Mutations at the interface between a minibinder and a bacterial cupin

The target was a bacterial protein containing a cupin 2 conserved barrel domain, and the starting binder was a 64-residue minibinder.

Target sequence: MNKVFCLFIIFFSISCAKIEKDYILPEEVSPDVYKVLLENEDVKVLEVTFAPGQSDNMHDHGVMTFYAVKGGKLQATLTDGTVRENKAPDGFVGHRNTRTTHQMKNMSNDTVKVIIVEHKNIKPIKN

Starting binder sequence: GRKKPELIIFVAVPESEYKGDVDAFEKAAKKFSKKNFPEYKRIEFRVLFYDDDGNYSAFRLYLD

Predicted starting complex, target first:
Amino acid sequence: MNKVFCLFIIFFSISCAKIEKDYILPEEVSPDVYKVLLENEDVKVLEVTFAPGQSDNMHDHGVMTFYAVKGGKLQATLTDGTVRENKAPDGFVGHRNTRTTHQMKNMSNDTVKVIIVEHKNIKPIKN
Amino acid sequence: GRKKPELIIFVAVPESEYKGDVDAFEKAAKKFSKKNFPEYKRIEFRVLFYDDDGNYSAFRLYLD
Repeated sequence: MNKVFCLFIIFFSISCAKIEKDYILPEEVSPDVYKVLLENEDVKVLEVTFAPGQSDNMHDHGVMTFYAVKGGKLQATLTDGTVRENKAPDGFVGHRNTRTTHQMKNMSNDTVKVIIVEHKNIKPIKN
Repeated sequence: GRKKPELIIFVAVPESEYKGDVDAFEKAAKKFSKKNFPEYKRIEFRVLFYDDDGNYSAFRLYLD
């Protein structure tokens, strides 16, 4: 007799194959410097505050826009050990389309305050 | 308040030229202004640094 029990086992393969390069989140590794003011599906807004001489830890940014509410002299250390210093005056504004990976230090004698907008839906251009 | 500038100069400069160094740009801007616009006391530069990856920085420089 041709009674066939077809047990349909649907294999749901959970795809774990999408491994993006990990971003080290600044607010996770340096919560004393980076505070999340607002986050939705499109943007993350960070308030960045460096006390005089304060350093953060090595971290990543995606595509971002930033504005220096209170400027100062900042030192950046890159992953290859390159060290750069620049003075960002009050009102200094920038936009970065490439991934940024750095550690920062406030070389000024005053507080530095920056607002960063991370653009969550824009993939950084490879550099 | 800041006095109104007598001259506003818009400048777009490749980031590689000054490596994003605002102080290096200021030094060059002072020299350029003295040579080319000595009759102006208050000059405002509106500066854009850019590169080929679409990275931008913008700032204002006030010379008086």

The site ran from K87 to T98 of the target and consisted of strands and adjoining loops. The binder's third strand paired with it, main chain to main chain, joining binder Y56 to target H95 and binder A58 to target V93. At one end, binder D53, G54 and N55 hydrogen-bonded to target N97, with N55 also bonding to T98. At the other, binder V22 and F59 rested on target P89 and F92, and binder D23 formed a salt bridge with target K87.

All structures and outcomes here were computed, and reflect how a model saw the interface rather than any laboratory measurement. Each variant was built on, and compared with, the best design so far, termed the template.

The first variant combined E17D, E39D, S57A and D64S, and left the modelled interface about as good as before. Only binder position 57 touched the target. Alanine still lay against target F92 but lacked the hydroxyl that had bonded to R96, suggesting that this bond was dispensable. The starting design remained the template.

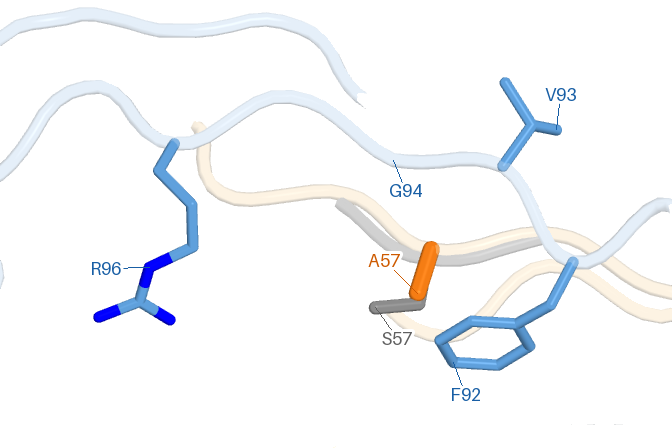
S57A near target F92, V93, G94 and R96, with the old side chain in gray, the new one in orange and target residues in blue. The close-ups each come from a single predicted structure, whose polar contacts are dashed; some don't hold up in repeat predictions, and the text doesn't count them.

A58M was disfavored by the calculation. Methionine kept the main-chain bond to target V93, but the binder shifted, and its Y56 and S57 lost their bonds to target R96 as Y56 settled against H95. The longer side chain may have been hard to accommodate beside the paired strands.

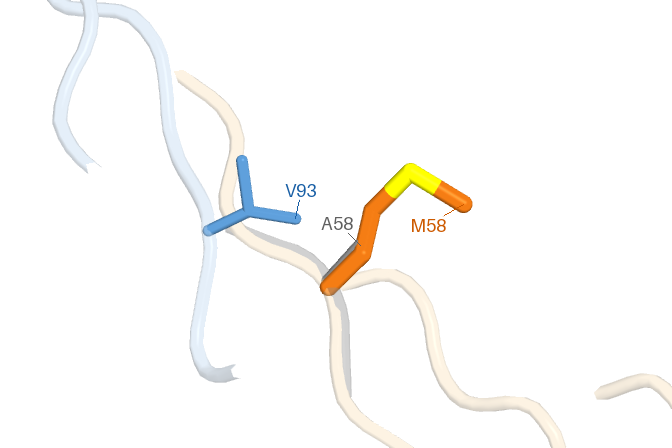
Binder mutation A58M beside target V93.

N55S made the binder less likely to bind, by the model. Serine still contacted target R96 and bonded to the backbone of N97, but the asparagine's bonds to T98 disappeared, as did the link from binder S57 to target R96. Serine was probably too short to span the target loop as the amide had.

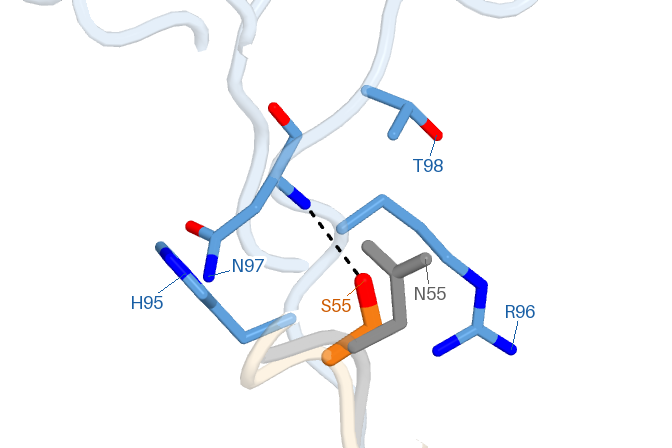
N55S with target H95, R96, N97 and T98.

With G20K, D23S, Y56W and F59V together, the modelled interface deteriorated severely. The binder could no longer be placed reliably. The mutations removed the acidic partner of target K87, introduced a lysine nearby and shrank the side chain covering target P89 and F92, although their separate effects were unknown.

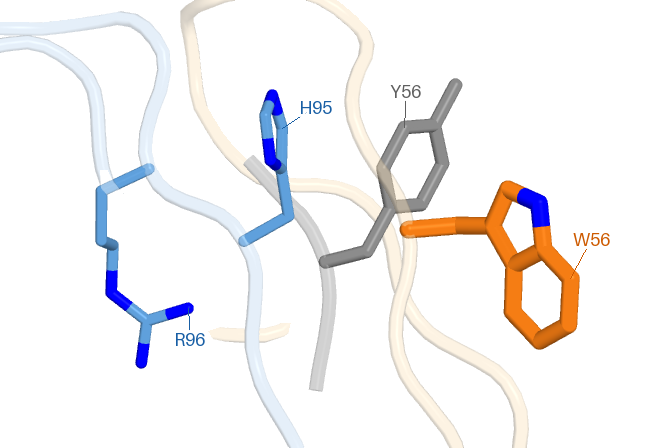
Y56W near target H95 and R96, with the variant laid onto the template's pose.

The pair F10Y and V13I was favored by the calculation. Neither position, both in the binder's first strand, made steady contact with the target before or after. The binder nevertheless shifted, so that its G20 and V22 formed main-chain bonds with target K87, and its F49 met target F92 as V22 left it. The effect was presumably transmitted through the binder's fold and could not be assigned to either mutation alone. This variant became the template.

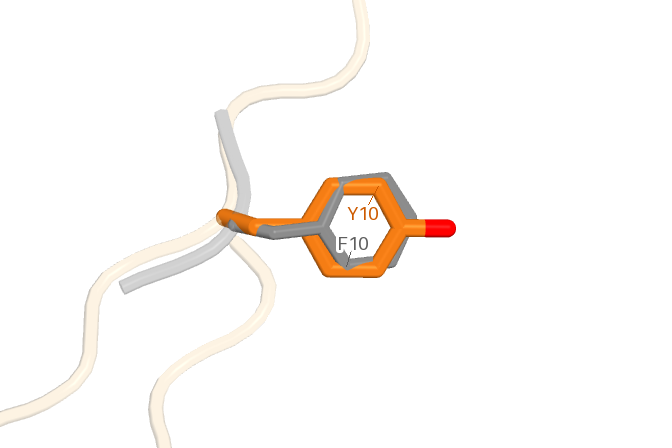
Binder mutation F10Y, with no target residue close enough to be drawn.

Under S33A, the modelled interface deteriorated. This helix position had no lasting target contact as either residue, yet the new main-chain bonds to target K87 were lost, along with the contact between binder F49 and target F92. Why a missing hydroxyl had this effect was not evident from the contacts.

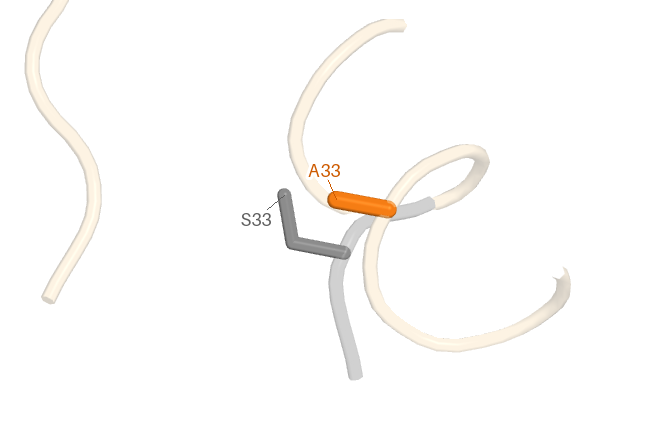
S33A in the binder, with no target residue in drawing range.

The combination Y18N, D23R, N55Q and F59W was far less likely to bind, by the model. No dependable arrangement of the complex emerged. Arginine put a positive charge where aspartate had paired with target K87, glutamine lengthened the amide serving target N97 and T98, and tryptophan added bulk over P89 and F92. Any of these could have contributed.

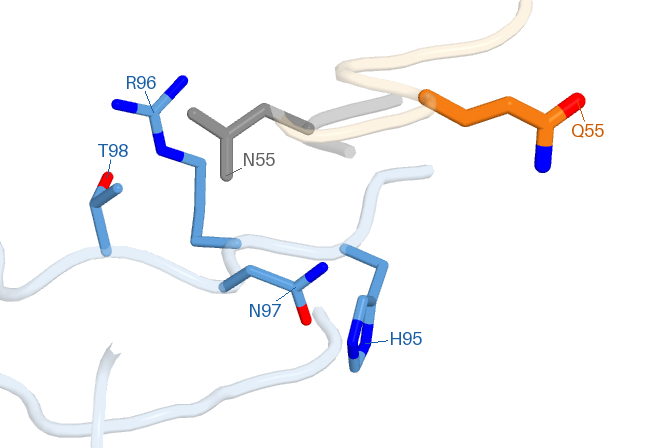
N55Q with target H95, R96, N97 and T98, after superposing the variant on the template's pose.

A24K with K27A was disfavored by the calculation. The pair moved a lysine along the binder's helix, between positions that did not engage the target. As with S33A, the main-chain bonds to target K87 and the packing of binder F49 on target F92 were lost, hinting that this seating was sensitive to indirect changes.

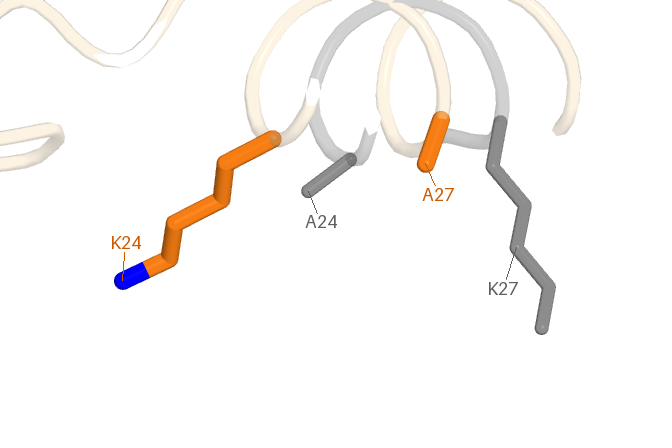
A24K and K27A, with the old binder laid onto the new pose and no target residue near enough to show.

F59W alone lowered the modelled likelihood of binding. Tryptophan covered target P89 and F92 as phenylalanine had, but binder G20 and V22 lost their main-chain bonds to target K87, and binder D23 no longer packed against it. The larger ring may have displaced the neighboring start of the helix.

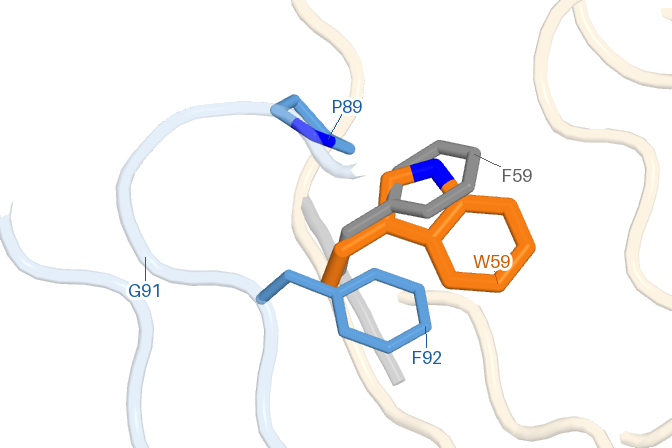
F59W beside target P89, G91 and F92.

Y18H was neither favored nor disfavored to any real degree by the calculation. Tyrosine had only grazed target N86 and K87, and histidine made no steady contact. Binder G20 and V22 exchanged their bonds to target K87 for bonds to N86, binder E26 gained a salt bridge with K87, and binder F49 left target F92. Gains and losses apparently balanced, and the template was unchanged.

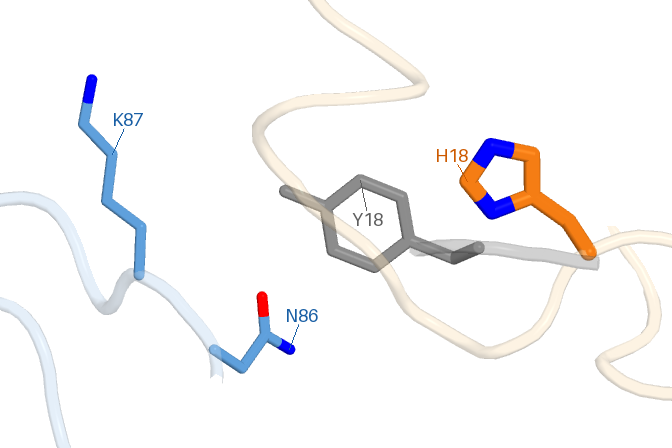
Y18H with target N86 and K87.

With F49L, the modelled interface improved. Leucine, in the binder's second strand, lay against target F92 just as phenylalanine had, and the only other change was a lost contact between binder D53 and target I125. A smaller aliphatic side chain may have fitted the target's ring more comfortably, though the contacts did not establish this. The mutation was carried into the template.

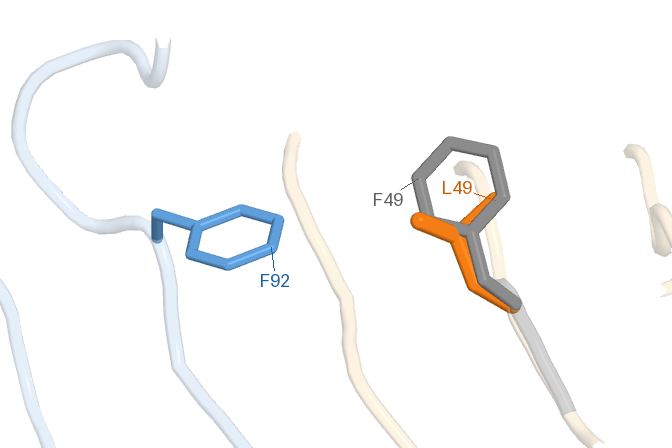
Binder mutation F49L against target F92.

The variant carrying E17K, G20D, A24E and Y56K was more likely to bind, by the model. Binder D20 kept the main-chain bond to target K87 and added packing against N86, while binder D21 came against K87. Binder K56 preserved the pairing with target H95 and regained a backbone bond to R96, so an aromatic ring was evidently unnecessary there. Positions 17 and 24 stayed out of contact. Extra negative charge near target K87 may have helped, but no mutation was tested alone. All four entered the template.

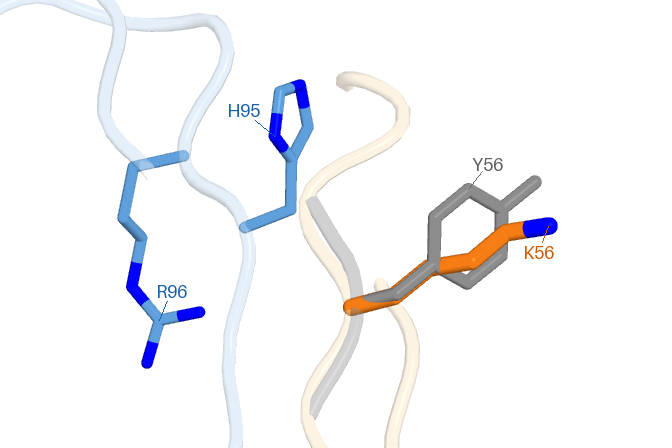
Y56K alongside target H95 and R96.

D21Y, L49A, D53E and F59Y were together strongly disfavored by the calculation. The model found no convincing placement for the binder. The set removed an acid beside target K87, lengthened the residue meeting N97, T98 and I125, and altered the nonpolar cover of target F92 by truncating leucine and adding a hydroxyl to phenylalanine. No single cause could be identified.

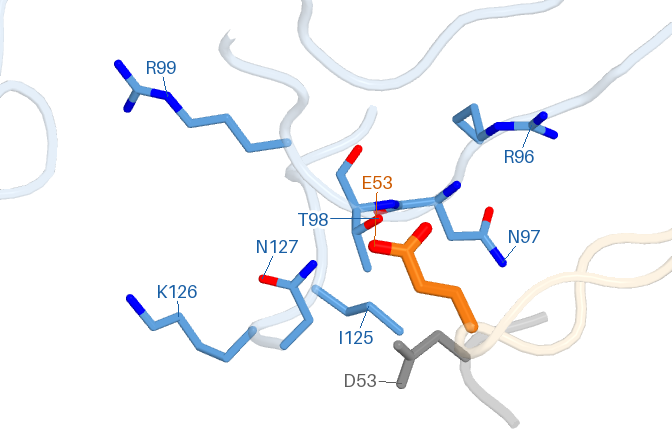
D53E near target R96 to R99 and I125 to N127, with the variant overlaid on the template's pose.

D20A, D23H, K56H and A58Y caused the modelled interface to deteriorate sharply. The binder's position became uncertain. Acids near target K87 were removed, including its salt-bridge partner, and rings were introduced into the strand pairing with target V93 and H95. Tyrosine may have repeated the difficulty seen with methionine at binder position 58, but its share was unresolved.

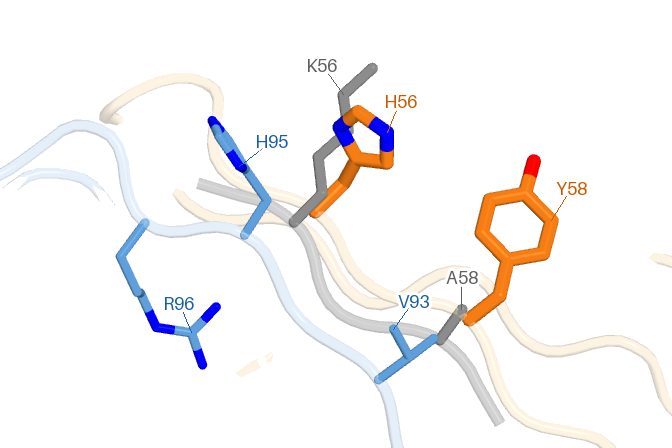
K56H and A58Y near target V93, H95 and R96, with the variant laid onto the template's pose.

N55S combined with F59Y was much less likely to bind, by the model. No reliable complex was predicted. Serine had already lost the bonds to target T98 in an earlier background, and tyrosine now brought a polar group toward target P89 and F92. Both ends of the binder's pairing strand may thus have been compromised at once.

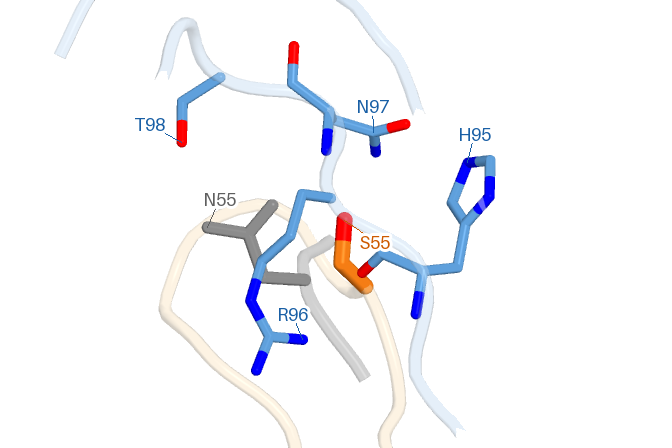
N55S with target H95, R96, N97 and T98, shown with the variant superposed on the template's pose.

The calculation heavily disfavored V22P. Valine, at the start of the binder's helix, had packed against target K87 and P89 and shared a main-chain bond with K87, whereas the proline variant had no well-defined binding position. Proline lacks an amide hydrogen and restricts the backbone, so it probably could not maintain that bond.

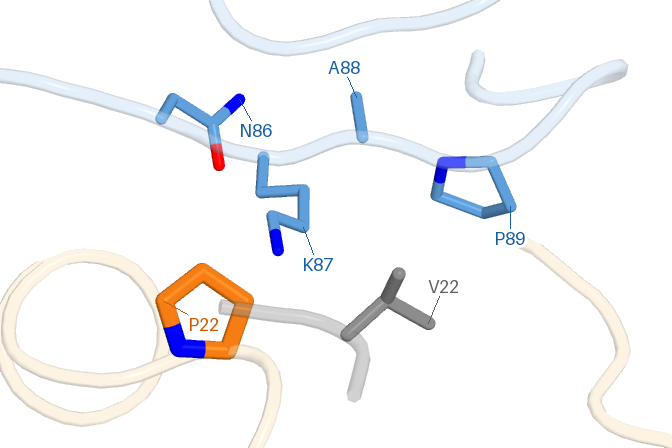
V22P near target N86, K87, A88 and P89, with the variant overlaid on the template's pose.

N55D produced a large deterioration in the modelled interface. Aspartate retained the contact with target R96 and the bond to the N97 backbone, but the bond to T98 was lost, and binder D53 also parted from T98. Aspartate matches asparagine in size but carries a charge and no side-chain donor, so this loop appeared to need the amide's chemistry as well as its reach.

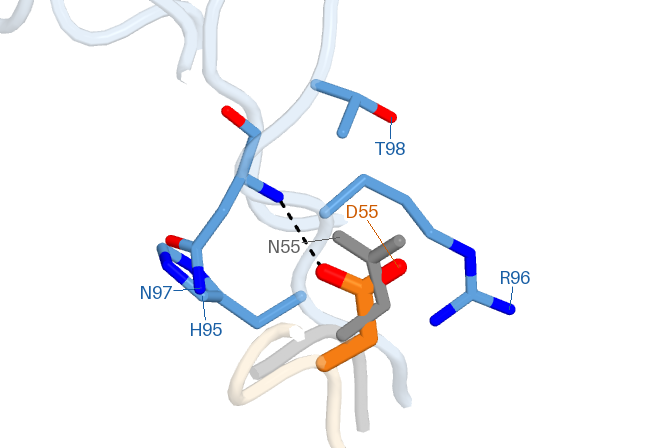
N55D among target H95, R96, N97 and T98.

The set V22D, N55Y, K56H and S57Q was far less likely to bind, by the model. The binder again could not be positioned with confidence. A charge replaced the valine against target P89, and a ring replaced the amide at target N97 and T98. Both positions had been sensitive to single mutations, although the changes facing target H95 and R96 may also have mattered.

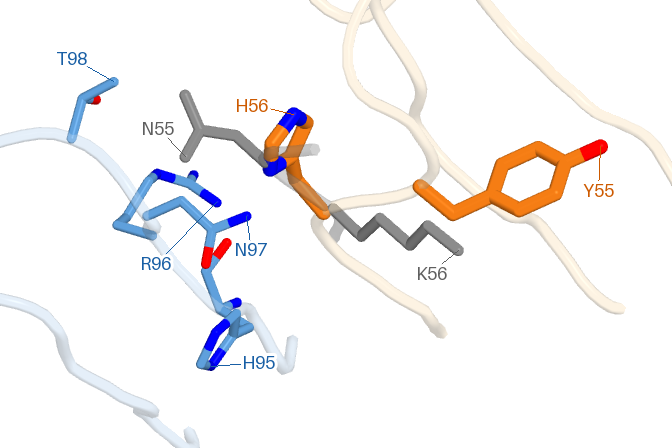
N55Y and K56H near target H95, R96, N97 and T98, with the variant laid onto the template's pose.

The best design overall carried F10Y, V13I, E17K, G20D, A24E, F49L and Y56K. It was far more likely to bind than the starting design, by the model, and its interface was predicted with confidence.

Final binder sequence: GRKKPELIIYVAIPESKYKDDVDEFEKAAKKFSKKNFPEYKRIEFRVLLYDDDGNKSAFRLYLD

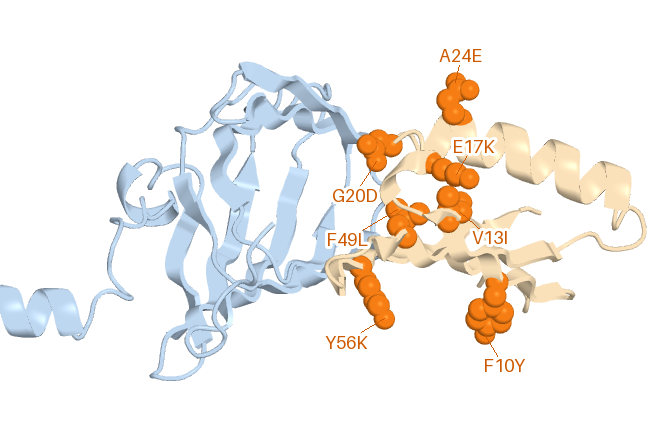
The final complex, with the target in pale blue, the binder in pale orange and side chains differing from the start as orange spheres.

The predictions favored a binder strand paired with target V93 and H95 and secured at both ends. Along it, binder position 58 did better with alanine than methionine, while position 56 accepted tyrosine or lysine and position 57 serine or alanine. At the target's N97 and T98 loop, the model preferred asparagine at binder position 55, supported by D53 and G54. Over target P89 and F92, it preferred moderately sized nonpolar side chains, namely binder V22, L49 and F59. Target K87 was best met by main-chain bonds from binder positions 20 and 22 and a salt bridge from D23, although the acids in that region were never tested individually.

The changes to avoid, by these predictions, were proline at binder position 22, serine or aspartate at 55, and added bulk at 58 or 59. Mutations away from the interface also called for care, since they could either establish or undo the modelled backbone pairing with target K87.